# Side-chain recognition between a nanobody and a DUF86 protein

Target, a bacterial DUF86 domain-containing protein: MSKRNTKVLLNDIIFSIENIFSYTKNYDFLAFKNDRKTVDAVIRNLEIIGEASNKISADIKNDSEHIPWKQTV

Starting binder, a 121-residue nanobody: EVQLVESGGGLVQPGGSLRLSCAASGSSFIALYTAWYRQAPGKGRELVAGITDDDDIRYADSVKGRFTISRDNAKNTLYLQMNSLRPEDTAVYYCAFLVILKSDSRIYLYWGQGTLVTVSS

In silico complex, binder last:
Amino acid sequence: MSKRNTKVLLNDIIFSIENIFSYTKNYDFLAFKNDRKTVDAVIRNLEIIGEASNKISADIKNDSEHIPWKQTV
Amino acid sequence: EVQLVESGGGLVQPGGSLRLSCAASGSSFIALYTAWYRQAPGKGRELVAGITDDDDIRYADSVKGRFTISRDNAKNTLYLQMNSLRPEDTAVYYCAFLVILKSDSRIYLYWGQGTLVTVSS
């Protein structure tokens, strides 16, 4: 596994975090809950974070120099 | 469990400087990404500056040239040097650590409770 792939995955996580803040910056909870399109966009970004975290975990587990991982974010 | 404690906020005049610190304690971890965010009253939380474990640094356009992020890995401490402060920099500043916890090998995002920076005459 290459360190370049891990860096790409980390950047996906960072970008998805920034998307969530951008999508929610002008919402209170009730307004957010009632905007299905924005809720779906936030959920998609949470899924990207989770998937990228799983891939980083798997990559690290296959490298004996790194701490073993079990996925969750 | 990781705890983040910000310090260094305060009241300062426009053009002034402050240095923020964020000290991490608790469970053993590897930091993948550490960043400063800020939230002004009535606004969303926004990225100010971030640094990856391989020293890839990014800044918000509004603070480039004025703010400098740095870290001390031996002390698990993140810093933000803020120069040429402006009234629009007034906000609560939060540090965030995206980490791998060594105890369960999972990725977590931790936040501090924030430190208030007020830039006013």

The site is largely helical. Target Leu10, Ile13, Ile14, Phe21 and Ile56 offer nonpolar surface, bordered by the polar Lys7, Asn11 and Glu18. The nanobody meets it with its three binding loops, CDR1 to CDR3, and part of its framework. All structures and effects described here come from computation, and none has been measured.

Residues are numbered sequentially along each chain, without an antibody numbering scheme. Each mutant is made from the working design, the best binder so far, and compared with it.

Mutant 1. With Y33F in CDR1 and S105I in CDR3, predicted binding is about the same. Phe33 lies against target Ile14 as the tyrosine does, suggesting that the hydroxyl is dispensable. Ile105 adds a backbone hydrogen bond to target Ser57 and packing with Ile60 and Lys61, yet these bring no net gain. Neither change is kept.

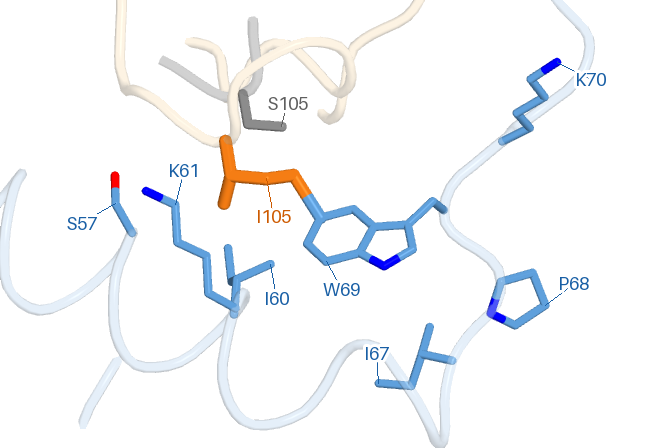
S105I near target Ser57, Ile60 and Lys61, with the old side chain gray, the new one orange and target residues blue. These views use one predicted model apiece and draw its polar contacts as dashes; the text counts only contacts that most of the models share.

Mutant 2. Y33K, L98R in CDR3 and S105F together make the nanobody far less likely to bind, by the model. No reliable pose emerges. Tyr33 and Leu98 normally cover target Ile14 and Ile13, so placing charges against these hydrocarbon side chains is a plausible cause.

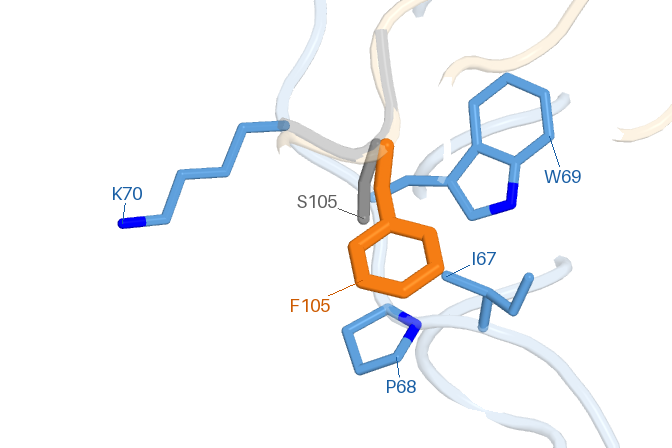
S105F laid onto the earlier pose, beside target Ile67, Pro68, Trp69 and Lys70.

Mutant 3. The combination of D54P in CDR2 with L98Y and I107L in CDR3 is predicted to bind more weakly. Proline cannot reproduce Asp54's salt bridge to target Lys7, and the other changes reshape side chains that meet target Ile13, Ser53 and Ile56. The pose is uncertain, and the three effects cannot be separated.

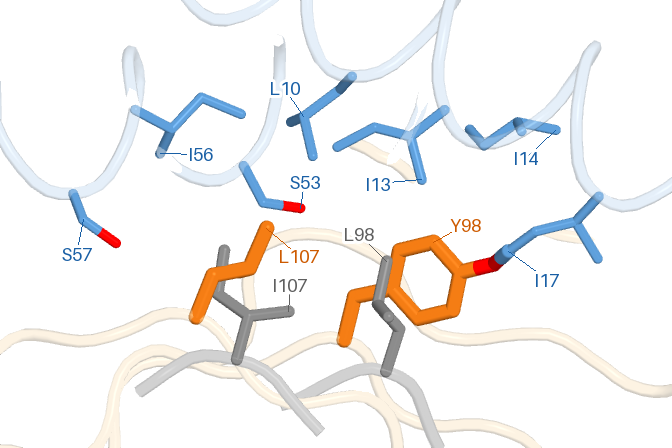
I107L and L98Y among target Ile13, Ile14, Ser53 and Ile56.

Mutant 4. Y33V, joined by D104N and S105D in CDR3, lowers the modelled likelihood of binding. The binder has no well-defined placement. Asp104 and Ser105 have little contact to lose, so suspicion falls on valine, which may be too short to replace the ring on target Ile14.

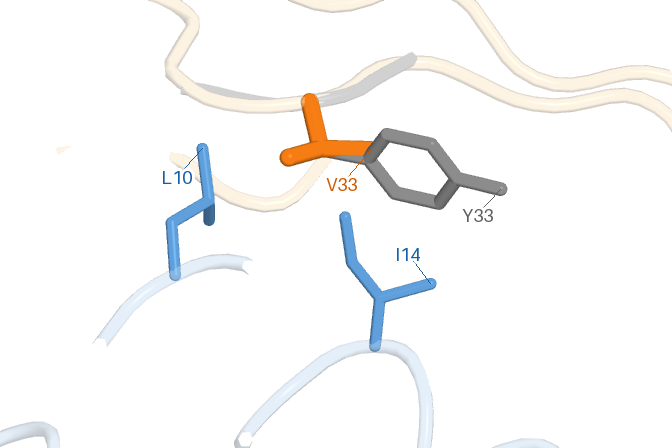
Y33V laid onto the earlier pose, near target Leu10 and Ile14.

Mutant 5. D56L alone, in CDR2, is predicted to bind more weakly. Leucine cannot form the salt bridge that Asp56 makes with target Lys7, and the model no longer settles on a pose. At this stage the charge pair appears to help position the loop.

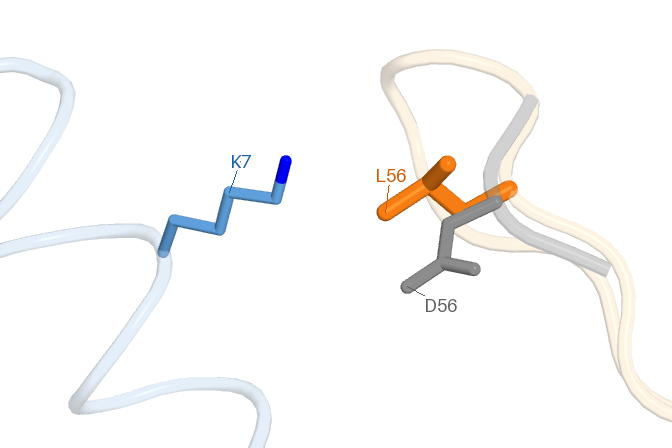
D56L beside target Lys7.

Mutant 6. Binding is less likely, by the model, with L32Y in CDR1 and D53W and D56Q in CDR2. Two larger rings arrive near target Leu10, while neutral glutamine gives up the bridge to Lys7. Either crowding or the lost charge could matter, but the pose is too doubtful to tell.

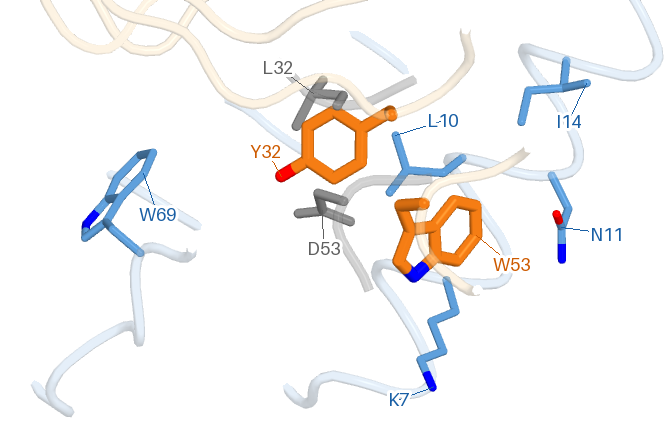
D53W and L32Y near target Lys7, Leu10 and Trp69.

Mutant 7. The single change Y33L is predicted to weaken binding. Leucine keeps the nonpolar character of the side chain facing target Ile14, yet the pose becomes unreliable. Since only the mutant with phenylalanine holds level, this position seems to need a flat aromatic ring.

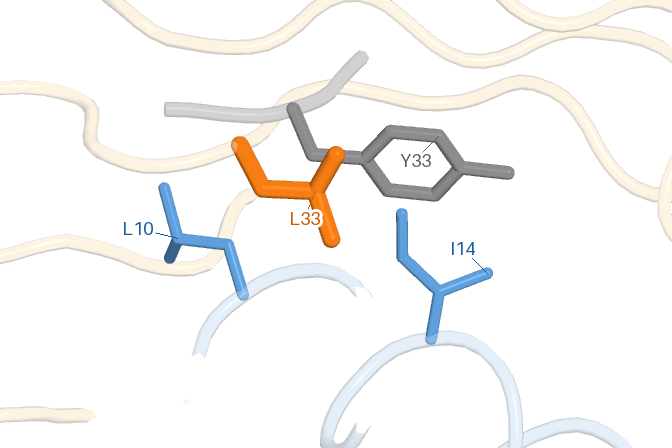
Y33L next to target Leu10 and Ile14.

Mutant 8. T52Y, in CDR2, is predicted to bind far more tightly. Threonine reaches only target Leu10, whereas tyrosine spreads across Lys7, Leu10, Asn11 and Ile14 and hydrogen-bonds to Asn11. A broad ring with a polar tip apparently suits this mixed surface. The pose also shifts, letting binder Arg58 rest on target Phe15 and form a salt bridge with Glu18. This becomes the working design.

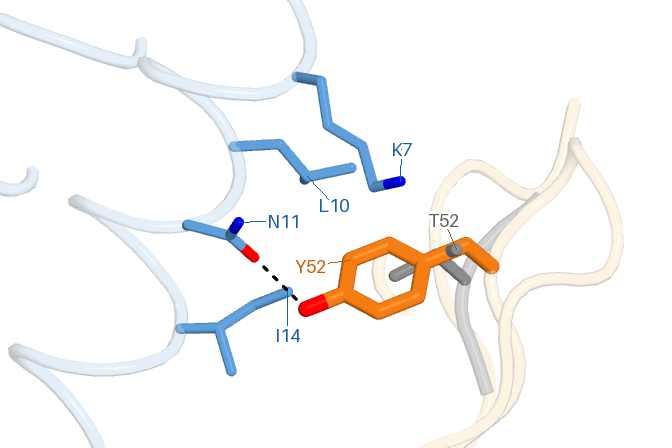
T52Y with target Lys7, Leu10, Asn11 and Ile14.

Mutant 9. D54N gives weaker predicted binding. The salt bridge to target Lys7 dwindles to a glancing contact. Asparagine has nearly the shape of aspartate, so the likely explanation is that it surrenders the charge without adding any packing in return.

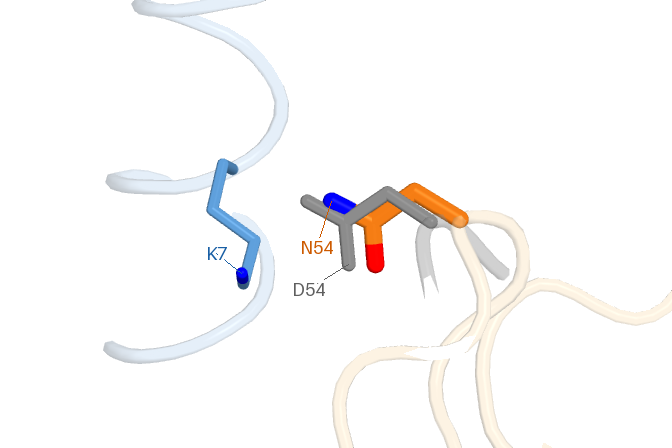
D54N beside target Lys7.

Mutant 10. With L98K, the nanobody is far less likely to bind, by the model. Leu98 now sits against both target Leu10 and Ile13, and with lysine no convincing pose is found. Burying a charge there would cost it its surrounding water, a penalty that may also apply to arginine in mutant 2.

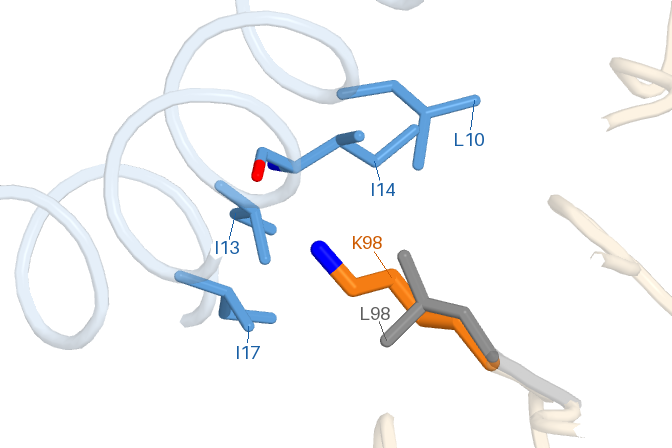
L98K laid onto the earlier pose, among target Leu10, Ile13, Ile14 and Ile17.

Mutant 11. S105Y and I107V together are predicted to bind more tightly. Tyr105 retains the backbone hydrogen bond that serine now makes to target Ser57 and adds packing against Lys61 and Trp69. Val107 covers target Ser53 and Ile56 just as isoleucine does, and binder Ile30 gains contact with target Gln71. The added ring is the more obvious source of the gain, though it is not tested alone. Both changes are carried forward.

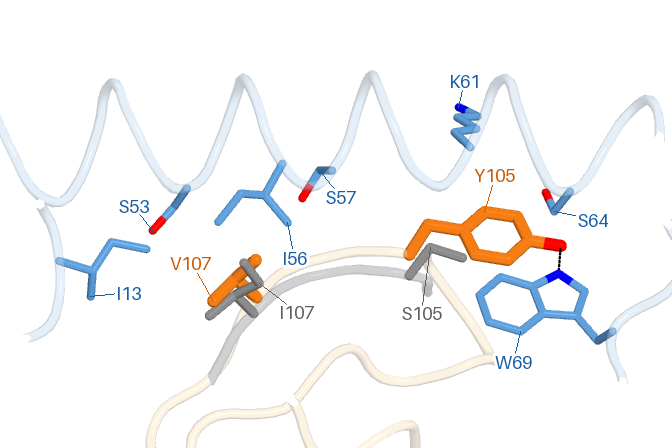
I107V and S105Y with target Ser53, Ile56, Ser57, Lys61 and Trp69.

Mutant 12. I30Y and L32F in CDR1, together with D54W, yield tighter predicted binding. Tyr30 lies along target Ile67, Pro68 and Trp69 and hydrogen-bonds to the backbone of Met1. Phe32 extends beyond target Leu10 to Ile56 and Ile60, while Trp54 covers Met1, Ser2, Lys7 and Leu10. Binder Gly26 and Phe29 also gain backbone hydrogen bonds to target Thr72 and Lys70.

Both salt bridges to target Lys7 disappear, as does the packing of binder Tyr52 on Lys7 and Leu10. The wider coverage seems to outweigh these losses, and all three changes enter the working design.

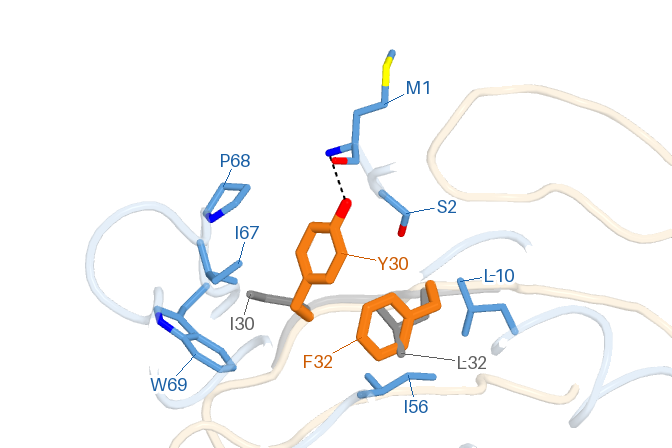
I30Y and L32F with target Met1, Leu10, Ile56, Ile67, Pro68 and Trp69.

Mutant 13. Predicted binding is far weaker with F32L, D53S and Y105G. Leu32 reaches only target Leu10, and Ser53 of the binder loses the aspartate's hydrogen bonds to target Ser2. Gly105 keeps the backbone bond to target Ser57 but gives up Lys61, Trp69 and a recently formed hydrogen bond to Ser64. The losses span all three loops, so none can be singled out.

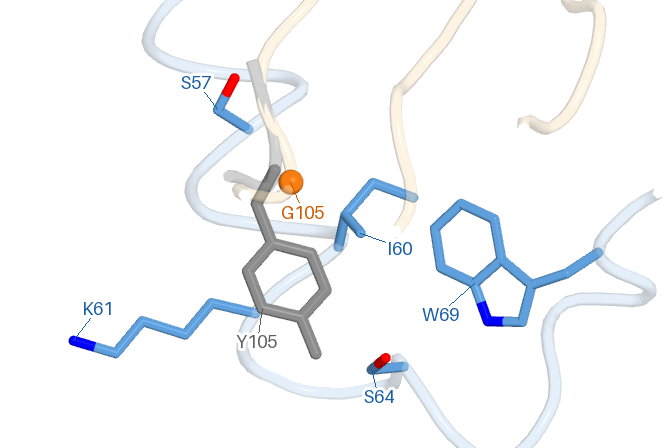
Y105G near target Ser57, Lys61, Ser64 and Trp69.

Mutant 14. Y52L with V107S is far less likely to bind, by the model. Leucine cannot supply the hydrogen bond to target Asn11, and serine puts a small polar group where valine meets Ile56. Either could contribute, and the model cannot place the binder with confidence.

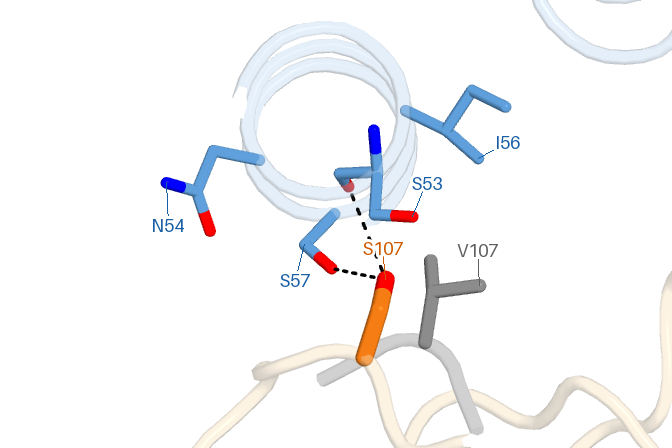
V107S near target Ser53, Ile56 and Ser57.

Mutant 15. The CDR3 pair K102E and Y105S is predicted to bind far more weakly. Glu102 still touches target Trp69, but Ser105 loses both Trp69 and Ser64. This supports a role for the tyrosine, although the charge reversal may also count. Binder Tyr30 and Asp53 lose contacts with the target's N-terminus as well.

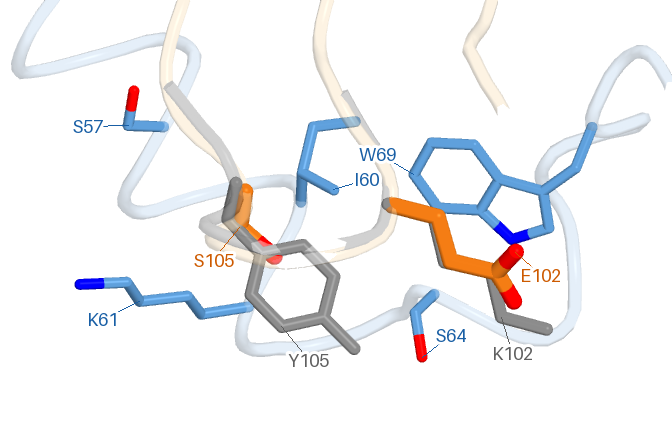
Y105S and K102E with target Ser57, Lys61, Ser64 and Trp69.

Mutant 16. G26T in CDR1, W54V and I100L in CDR3 greatly weaken predicted binding. Thr26 lacks glycine's backbone bond to target Thr72, and Val54 makes no lasting contact where tryptophan covers the N-terminus, Lys7 and Leu10. Leu100 still meets target Ile60 and Trp69, making the first two changes the likelier causes.

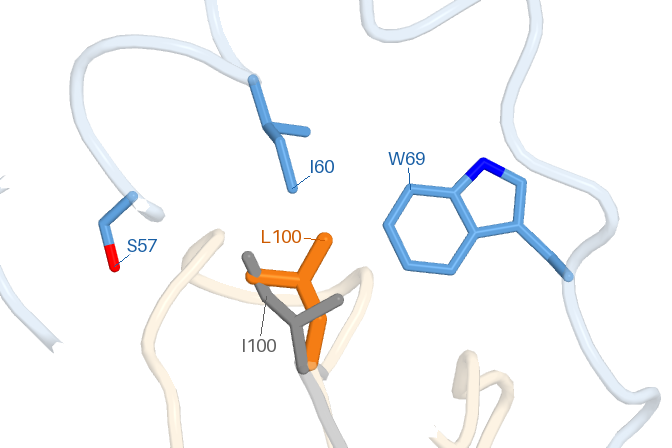
I100L beside target Ser57, Ile60 and Trp69.

Mutant 17. Y30W and I100T are predicted to bind far more weakly. The pose shifts, and Trp30 lands on a different patch, target Thr24, Tyr27, Asp28, Phe29 and Phe32. The smaller, more polar Thr100 leaves target Ile60 and Trp69, and the CDR1 backbone bonds to Lys70 and Thr72 break. The contacts do not reveal which change drives the move.

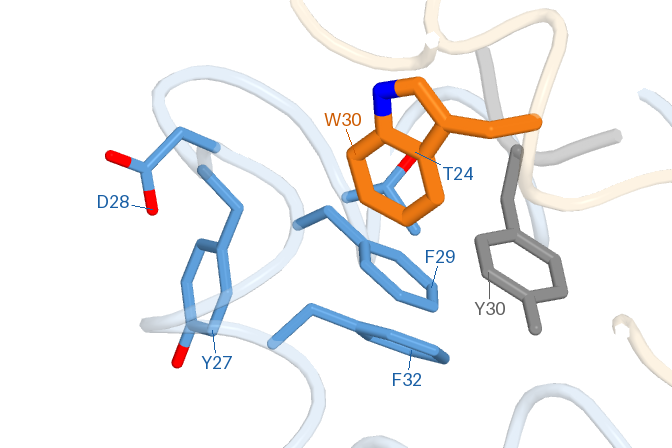
Y30W near target Thr24, Tyr27, Asp28, Phe29 and Phe32, with the old binder laid onto the new pose.

Mutant 18. For D53Q, the model predicts weaker binding. Asp53 packs with target Met1 and Ser2 and hydrogen-bonds to Ser2, whereas glutamine only grazes Thr6 and Leu10. Binder Tyr30 and Trp54 lose their N-terminal contacts too, as they do in the mutant with serine here. The short carboxylate therefore seems to hold this end of the target in place for its neighbors.

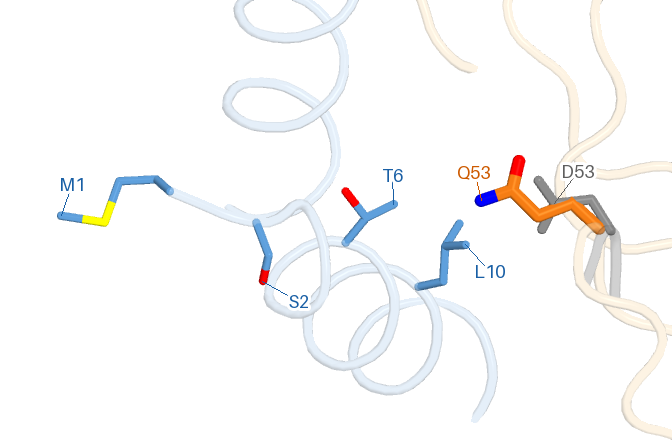
D53Q with target Met1, Ser2, Thr6 and Leu10.

The best design overall is mutant 12, which carries I30Y, L32F, T52Y, D54W, S105Y and I107V. It has a confidently modelled interface and is predicted to bind far more tightly than the starting nanobody.

Final sequence: EVQLVESGGGLVQPGGSLRLSCAASGSSFYAFYTAWYRQAPGKGRELVAGIYDWDDIRYADSVKGRFTISRDNAKNTLYLQMNSLRPEDTAVYYCAFLVILKSDYRVYLYWGQGTLVTVSS

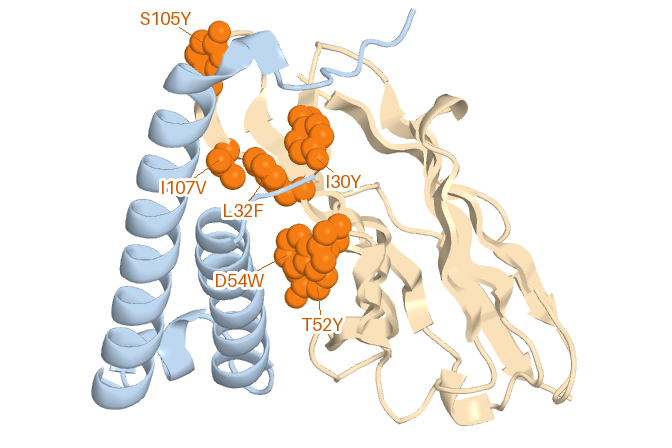
The final complex, with the target pale blue, the binder pale orange and side chains that differ from the start as orange spheres.

For this target, the predictions favor broad aromatic coverage around a nonpolar center. Binder Tyr52 has the clearest support, pairing packing on target Ile14 with a hydrogen bond to Asn11. Position 33 prefers a ring, and Leu98 suits target Ile13 and Ile14. Binder Tyr30, Phe32, Trp54 and Tyr105 extend the interface toward the target's N-terminus, Ile60 and Trp69, though their support comes from combined changes. Aliphatic side chains at 100 and 107 fill in beside them, while framework Tyr37, Arg45 and Trp111 cover target Phe21.

At the edges, the model favors binder Asp53 against target Ser2, Arg58 against Glu18, and CDR1 backbone bonds to Lys70 and Thr72. It disfavors positive charge at 98, smaller replacements for the interface rings, and giving up a salt bridge to target Lys7 without new packing to compensate.